The target is the energy transducer TonB from Prevotellaceae.

Target sequence: MRTITTTSSQGKSLDEVEVISKDAIAPKFMGNQDFGAFLMWIGNHLEYPSGHENEDARVVVAFTISNEGTITDIQILQEPSNPQFGQQVVKLLKQCPRWAPGRLASGKPTDIRYTLPIRFSKTRK

Starting antibody Fv, numbered sequentially along each chain: VH: EVQLVESGGGLVQPGGSLRLSCAASGYTISGYNMHWVRQAPGKGLEWVGYNLAFIGIINYNEKFKGRFTISSDKSKNTAYLQMNSLRAEDTAVYYCSRKRGLGGLDYWGQGTLVTVSS VL: DIQMTQSPSSLSASVGDRVTITCRASQAKTVHLAWYQQKPGKAPKLLIYSASNLHTGVPSRFSGSGSGTDFTLTISSLQPEDFATYYCQEYAFFPFTFGQGTKVEIK

Predicted structure:
């Protein structure tokens, strides 16, 4: 078993997820939803640390969609000196609904790892 | 203490327009999602749409798309629901409500009544 | 779109009764489900979030359970102030659909 997916932290992870095998089937959020739906789920439920709503912050998180469809191996790769922002990301990912797992060309379920930059911004829409 | 106060409801003729306001106090709206929910007289709750404040996306119940517009003004800590091309079936009490994190809609305004009648 | 079906649509009960209301989601497999109480002329109030978490200030006689598509709100011993209409809502992903409501009336 050997699937390694590395995504640049330069903000391109939203539209493209690189998969090592062309024949692999990507995981599906909540069984049948694309990665964009997962990003919206994050935005819908992510909470600012209490008392820090006027701060900008950037968190880069890595995590695995396991062959059982769960998020595992959550790792904060980059965060501000205030650890509460990363803590909010970890807290949220631990509550993630089940996925349909990624699959090899054989149809066998496999782990797929993602890197995702998450920005806390006090401004705008 | 978090408070939400809707205003701008009233009587309007079919085809008309209204802008509803939801003034928030006790928290900053830019950090939280604001939902609009309506309830026709004697009927159940119907989700209208929301401002996904974290990433600035607005989504609507498909049945209102094109007629209703959700917006906000951060300097006034106020959300808005612009309703156009109103129909009799849009007669309802309109609520704004806040969602926080993984919780449900934890704070609601008192509602504002919109009546669409000739 | 996810459809939420509550059962029953209404029920009559006496003070002290155990009341159970169910909610079925057409397709979501999640615990992102909330229960609300509404009295006539008032805004809804949040009772339960994430299927089973009691919202602050809600009496312990209220409880929620379930996952996937089948969810239950239980009132262990009905009190006079509990006569109201109850709504479930699935809120994992838009549209954030409400159930049609269950009216709990005095027998």
């Amino acid at each position: 078993m050997r699937t390694i997916t590395t995504t640049s932290s330069q903000g391109k992870s939203l539209d493209e997820v690189e998969v090592i095998s062309k024949d692999a089937i990507a995981p599906k959020f909540m069984g049948n939803q694309d990665f964009g739906a997962f990003l919206m789920w994050i935005g819908n439920h992510l909470e600012y640390p209490s008392g820090h709503e006027n701060e900008d912050a950037r968190v880069v998180v890595a995590f695995t969609i396991s062959n059982e469809g769960t998020i595992t191996d959550i790792q904060i790769l980059q965060e501000p000196s205030n650890p509460q922002f990363g803590q909010q990301v970890v807290k949220l990912l631990k509550q993630c609904p089940r996925w349909a797992p990624g699959r090899l060309a054989s149809g066998k379920p496999t782990d797929i790892r993602y890197t995702l930059p998450i920005r806390f911004s006090k401004t705008r829409k | 203490e978090v408070q939400l106060v809707e205003s701008g409801g009233g009587l309007v003729q079919p085809g008309g327009s209204l802008r509803l306001s939801c003034a928030a106090s006790g928290y900053t709206i830019s950090g939280y999602n604001m939902h609009w929910v309506r309830q026709a007289p004697g009927k159940g709750l119907e989700w209208v749409g929301y401002n996904l404040a974290f990433i600035g996306i607005i989504n609507y119940n498909e049945k209102f798309k094109g007629r209703f517009t959700i917006s906000s003004d951060k300097s006034k800590n106020t959300a808005y629901l612009q309703m156009n091309s109103l129909r009799a079936e849009d007669t309802a009490v309109y609520y704004c409500s806040r969602k926080r994190g993984l919780g449900g809609l934890d704070y609601w305004g008192q509602g504002t009544l919109v009546t669409v009648s000739s | 779109d996810i459809q939420m079906t509550q059962s029953p649509s209404s029920l009559s009960a006496s003070v002290g009764d155990r009341v159970t209301i169910t909610c079925r989601a057409s397709q979501a497999k999640t615990v992102h489900l909330a229960w609300y109480q509404q009295k006539p002329g008032k805004a809804p109030k949040l009772l339960i979030y994430s299927a089973s978490n009691l919202h602050t200030g809600v009496p312990s006689r209220f409880s929620g359970s379930g996952s996937g598509t089948d969810f239950t709100l239980t009132i262990s011993s009905l009190q006079p102030e509990d006569f109201a209409t109850y709504y479930c809502q699935e809120y994992a992903f838009f549209p954030f659909t409400f159930g049609q409501g269950t009216k709990v009336e005095i027998k």

All structures and changes in binding here come from computation, not experiment.

Does predicted binding survive H:Gly101→Ser intact? No, it weakens. In the starting design, our first template, this CDR-H3 glycine hydrogen-bonds through its backbone to the target's His45 (H: and L: mark the heavy and light chains; unprefixed residues are the target's). The serine variant cannot be placed reliably. Perhaps the loop needs glycine's flexibility or has no room for a side chain.

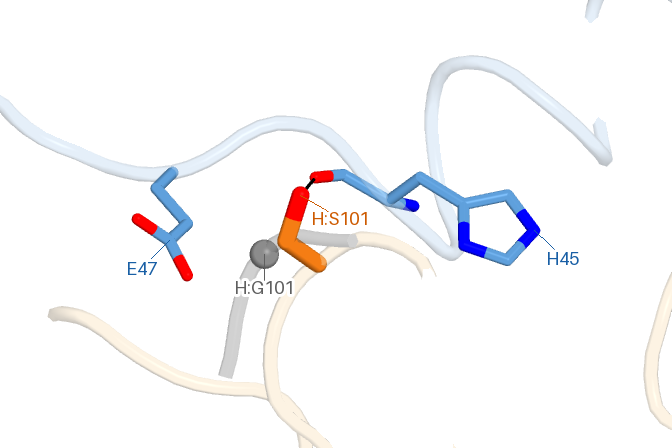
H:Gly101→Ser near His45 and Glu47, with the old side chain gray, the new one orange and target residues blue. Dashes in these pictures mark polar contacts in a single prediction; the text follows the consensus of the predictions, so the two can differ.

Does H:Ile57→Val weaken predicted binding? No, it looks about the same. The CDR-H2 isoleucine has no consistent contact with the target, and valine only grazes Met40. Trimming such a peripheral side chain seems to matter little, and the template stays.

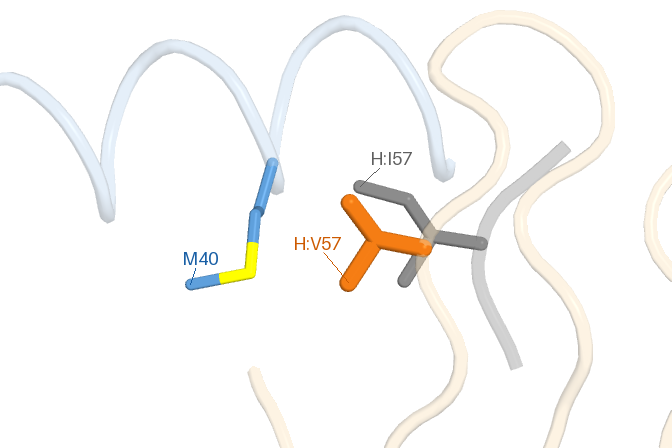
H:Ile57→Val beside Met40.

Can you tell whether H:Ile57→Gln + L:Phe93→Asn improves or worsens modelled binding? It improves it, and this becomes the template. In CDR-L3, L:Phe93 lay against Ala37 and Met40. Asparagine still touches Met40 and adds hydrogen bonds to Asn44 and the backbone of Ala37 and Trp41, while H:Leu102 gains contact with Trp41. H:Gln57 merely brushes Met40, so the asparagine is the likelier contributor, though this round does not separate the two.

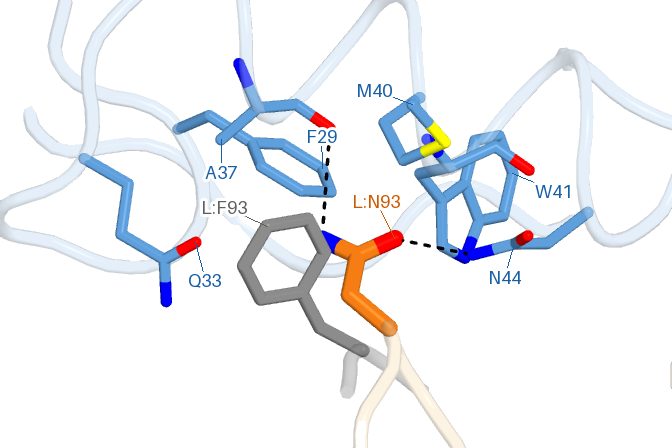
L:Phe93→Asn among Ala37, Met40, Trp41 and Asn44.

Does L:Asn93→Trp bring about stronger predicted binding than the template's? No, binding weakens. Tryptophan spreads over Met30, Gln33, Ala37 and Met40 but gives up the asparagine's hydrogen bonds. Elsewhere, H:Gly101 gains a backbone bond to Glu47, while H:Ile55 loses Gly43 and L:Ala92 loses Met30. Well-placed polar bonds appear to be worth more here than a broad ring, so asparagine stays.

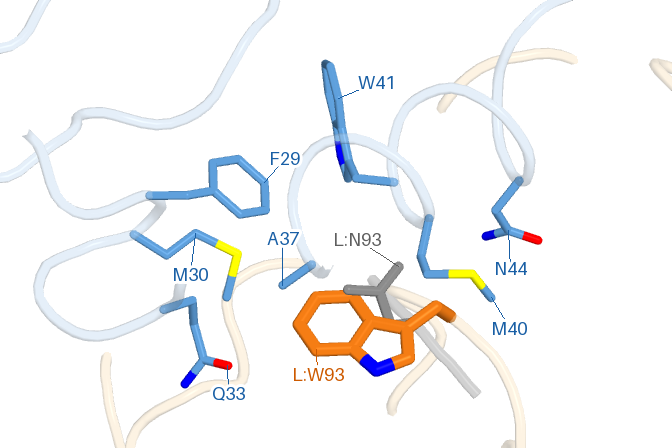
L:Asn93→Trp with Met30, Gln33, Ala37, Met40, Trp41 and Asn44.

Is binding expected to survive H:Asn33→Ser + H:Tyr50→His intact? No, it weakens greatly. Both original residues hold Asn44: H:Asn33 in CDR-H1 bonds to its backbone, and H:Tyr50 in CDR-H2 both presses against it and hydrogen-bonds to it. The shorter replacements may not reach, but with no dependable model of the complex, neither can be singled out.

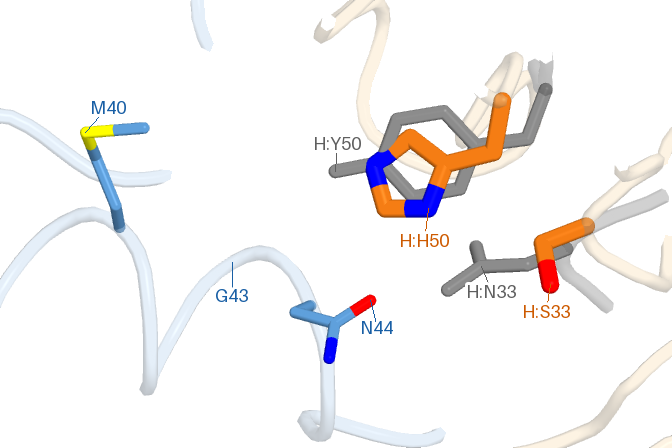
H:Asn33→Ser + H:Tyr50→His near Met40, Gly43 and Asn44.

Does H:Ile55→Phe + L:Lys29→Tyr + L:Thr30→Ser weaken predicted binding? No, it strengthens it, and all three enter the template. In CDR-H2, H:Ile55 touched Gly43, whereas phenylalanine rests on the greasy helix residues Leu39 and Met40. In CDR-L1, both old residues only skimmed Met30. Now L:Tyr29 lies against Met30, Gly31 and Arg98, with a backbone-to-backbone hydrogen bond to Arg98, and L:Ser30 meets Pro97.

L:Tyr91 also gains a backbone bond to His45, although H:Phe54 loses Phe120, H:Leu102 loses Trp41 and L:Phe94 loses Met40. The two new rings plausibly cover more surface, but the credit belongs to the set.

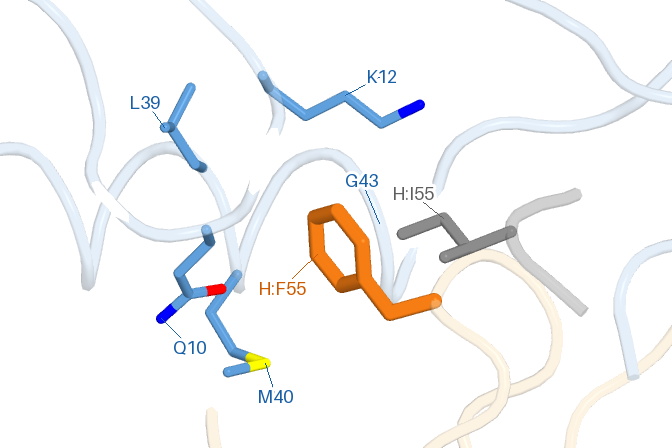
H:Ile55→Phe near Leu39, Met40 and Gly43.

Would you expect H:Leu52→Tyr to improve or worsen binding? It is predicted to worsen it sharply. This CDR-H2 leucine fits against Met40, Gly43 and Asn44, and with tyrosine no trustworthy binding arrangement emerges. Gly43 lets a partner come close to the helix, so a longer, rigid ring probably crowds the spot.

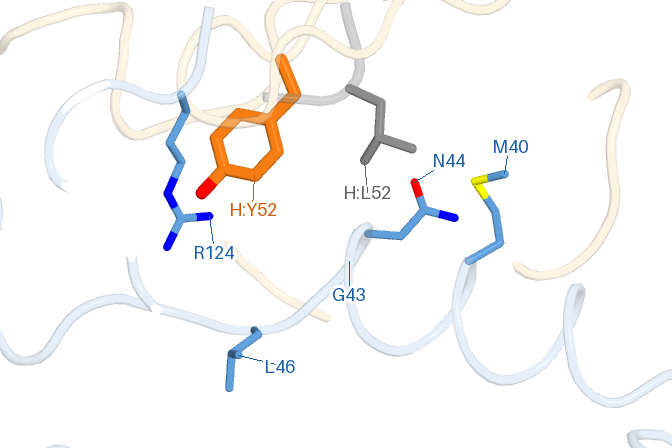
H:Leu52→Tyr laid onto the template's pose, with Met40, Gly43 and Asn44.

Does L:Ser30→Asn + L:Asn93→Gly give stronger modelled binding than the template's? No, binding is far weaker. L:Ser30 sat against Pro97, and L:Asn93 bonded to Ala37, Trp41 and Asn44. The variant's position on the target is uncertain. Glycine cannot supply side-chain hydrogen bonds, which is a plausible cause, but the CDR-L1 mutation may contribute too.

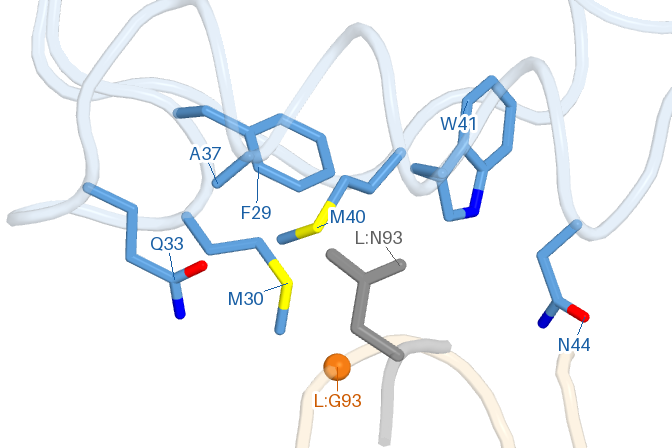
L:Asn93→Gly with Ala37, Met40, Trp41 and Asn44.

Does predicted binding come through H:Phe55→Thr + L:Tyr29→Arg intact? No, it drops steeply. H:Thr55 leaves Leu39 and Met40 and just brushes Ser121. L:Arg29 retains only a faint touch on Met30, losing Gly31 and Arg98, whose positive charge might repel it. The antibody shifts on the target, and H:Tyr50 no longer presses on Asn44. This suggests that at least one of the two rings helps seat the binder.

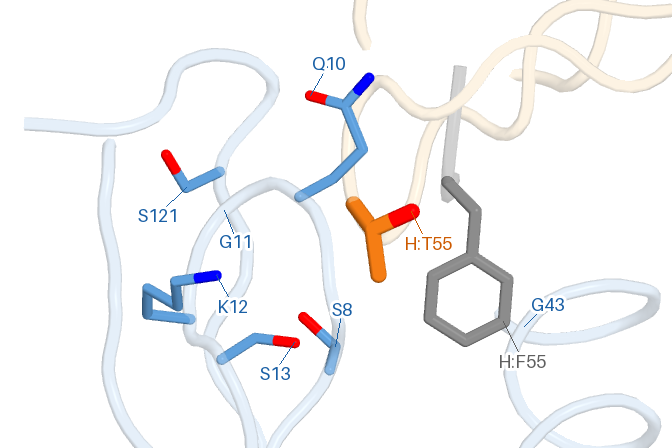
H:Phe55→Thr with Gly43 and Ser121 among the surrounding target residues.

Does H:Ser30→Tyr + L:Tyr91→Gln weaken computed binding? Yes, severely. H:Ser30 in CDR-H1 hardly reached Arg124, whereas L:Tyr91 in CDR-L3 lay against His45 and bonded to it through its backbone. The variant cannot be positioned with confidence. Removing the ring from His45 could explain this, as could adding bulk to CDR-H1.

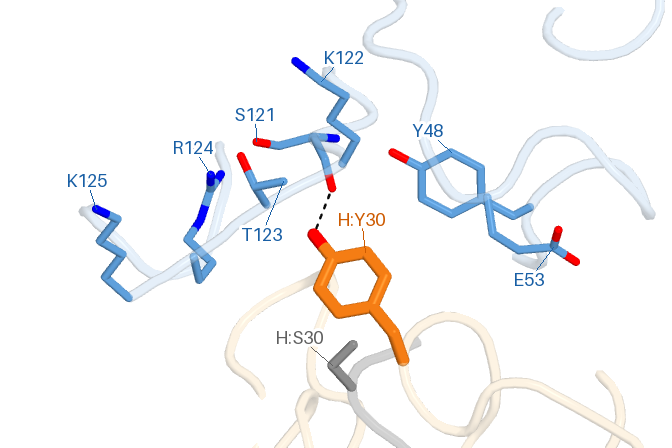
H:Ser30→Tyr near Tyr48, Glu53 and Arg124.

Can you tell whether H:Gly31→Tyr improves or worsens predicted binding? It improves it, and the mutation joins the template. The CDR-H1 glycine made no lasting contact. Tyrosine reaches a target loop, resting on Glu53 and hydrogen-bonding to Asn54, while L:His32 picks up contact with His45. This mutation comes alone, so the gain is its own, probably because a long ring with a polar tip bridges a gap that glycine left open.

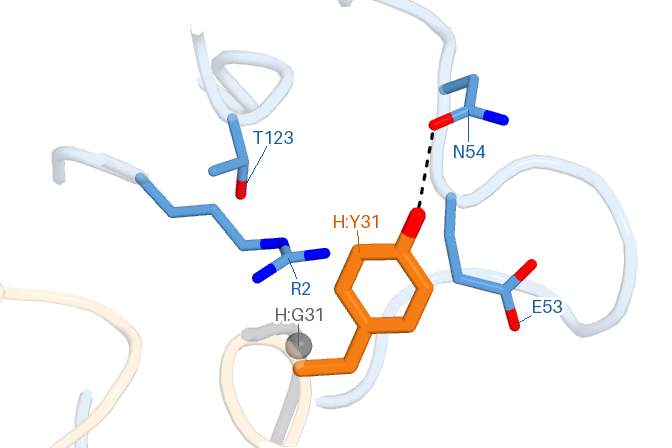
H:Gly31→Tyr with Glu53 and Asn54.

Does H:Ser30→Thr + H:Phe54→Val + L:Tyr91→Asn bring about stronger predicted binding? No, it falls far below the template's. Neither residue at H:30 engages the target steadily. In CDR-H2, valine keeps the phenylalanine's contacts with Leu46 and Phe120, trading Gly43 for Glu47 and Tyr48. L:Asn91 scarcely reaches His45.

Elsewhere, H:Lys74 bonds to Asn54, H:Leu102 meets Trp41 and L:Phe96 meets Asn44, but H:Leu52 loses Met40 and H:Phe55 loses both Leu39 and Met40. The scattered gains apparently cannot make up for a looser grip on the helix.

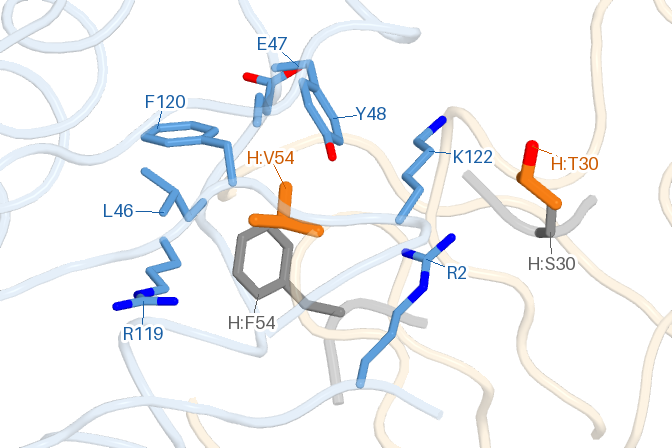
H:Phe54→Val + H:Ser30→Thr near Leu46, Glu47, Tyr48 and Phe120.

Does modelled binding survive H:Tyr32→Arg + L:Tyr91→Asn + L:Ala92→Ser intact? No, it weakens drastically. H:Tyr32 in CDR-H1 only grazed Glu53, but both CDR-L3 residues met His45: L:Tyr91 by packing, and L:Ala92 through a backbone bond while also touching Met30. No reliable complex emerges to show whether arginine could pair with Glu53. Disturbance around His45 is a reasonable suspect.

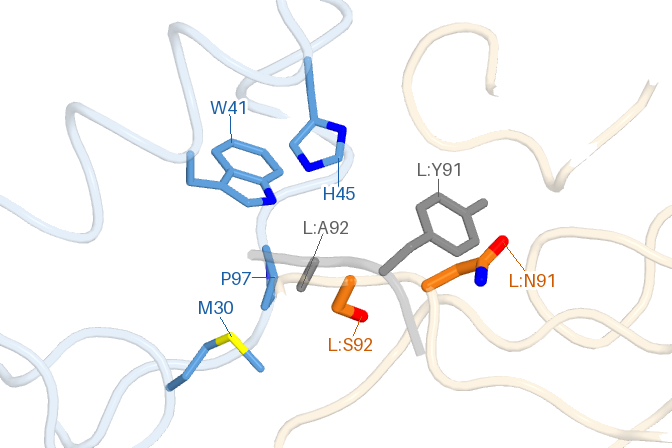
L:Tyr91→Asn + L:Ala92→Ser with Met30, Trp41, His45 and Pro97.

Does H:Ser30→Thr + L:Tyr91→Asn weaken predicted binding? Yes, by a wide margin, and the variant has no well-defined placement. This pair leaves H:Phe54 in place, so a large loss does not require the earlier valine. Since H:Ser30 has no regular contact, suspicion falls on removing the L:Tyr91 ring from His45. Every variant lacking that ring fares much worse, although none changes it alone.

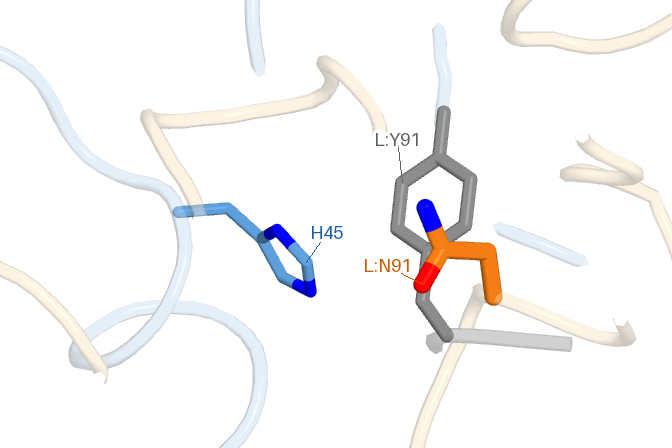
L:Tyr91→Asn beside His45.

Should H:Tyr31→Phe + H:Gly56→Phe + L:Asn93→Tyr improve or worsen binding? The prediction is that it worsens it. H:Phe31 still rests on Glu53 but has no hydroxyl to bond with Asn54. H:Phe56 in CDR-H2, like the glycine before it, finds no stable contact. L:Tyr93 lies on Ala37 and Met40 without the asparagine's hydrogen bonds, much as tryptophan did. Lost polar bonds at either site could account for the decline, and the template stays.

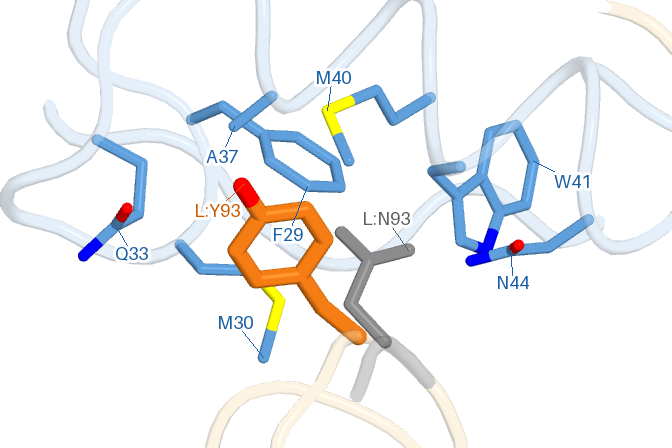
L:Asn93→Tyr with Ala37, Met40, Trp41 and Asn44.

The best design overall therefore carries H:Gly31→Tyr + H:Ile55→Phe + H:Ile57→Gln + L:Lys29→Tyr + L:Thr30→Ser + L:Phe93→Asn. It is predicted to bind far better than the starting antibody, with moderate confidence in the modelled interface.

Final sequence: VH: EVQLVESGGGLVQPGGSLRLSCAASGYTISYYNMHWVRQAPGKGLEWVGYNLAFFGQINYNEKFKGRFTISSDKSKNTAYLQMNSLRAEDTAVYYCSRKRGLGGLDYWGQGTLVTVSS VL: DIQMTQSPSSLSASVGDRVTITCRASQAYSVHLAWYQQKPGKAPKLLIYSASNLHTGVPSRFSGSGSGTDFTLTISSLQPEDFATYYCQEYANFPFTFGQGTKVEIK

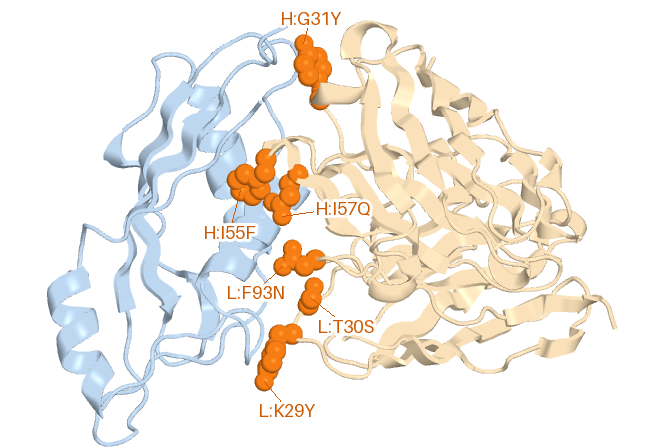
The whole final complex, with the target pale blue, the binder pale orange and side chains that differ from the start as orange spheres.

What does this target want from a binder? The predictions favor a close hold on the helix running through Asn44 and His45. Asn44 takes hydrogen bonds from H:Asn33, H:Tyr50, H:Lys99 and L:Asn93, whose small amide also reaches the helix backbone. His45 is surrounded by L:Tyr91, L:His32 and H:Leu102, and bonds to H:Lys99 and the backbones of H:Gly101 and L:Ala92. Nearby, H:Arg100 forms a salt bridge with Glu47, though this is never tested by mutation.

Around that polar center, the models favor hydrophobic side chains in CDR-H2: leucine at H:52, and phenylalanines at H:54 and H:55 over Leu46, Phe120, Leu39 and Met40. At the edges they favor tyrosine at H:31, reaching Glu53 and Asn54, and at L:29, against Met30 and Arg98, with a small serine beside Pro97. Support for H:54, H:55, L:29 and L:30 comes only from combined mutations.

The predictions argue against serine at H:101, tyrosine at H:52 and aromatic rings at L:93 and, less directly, against shortening the partners of Asn44 or removing the ring at L:91. Added bulk seems to help where it reaches uncovered target surface, and to hurt where it crowds a close fit or displaces hydrogen bonds.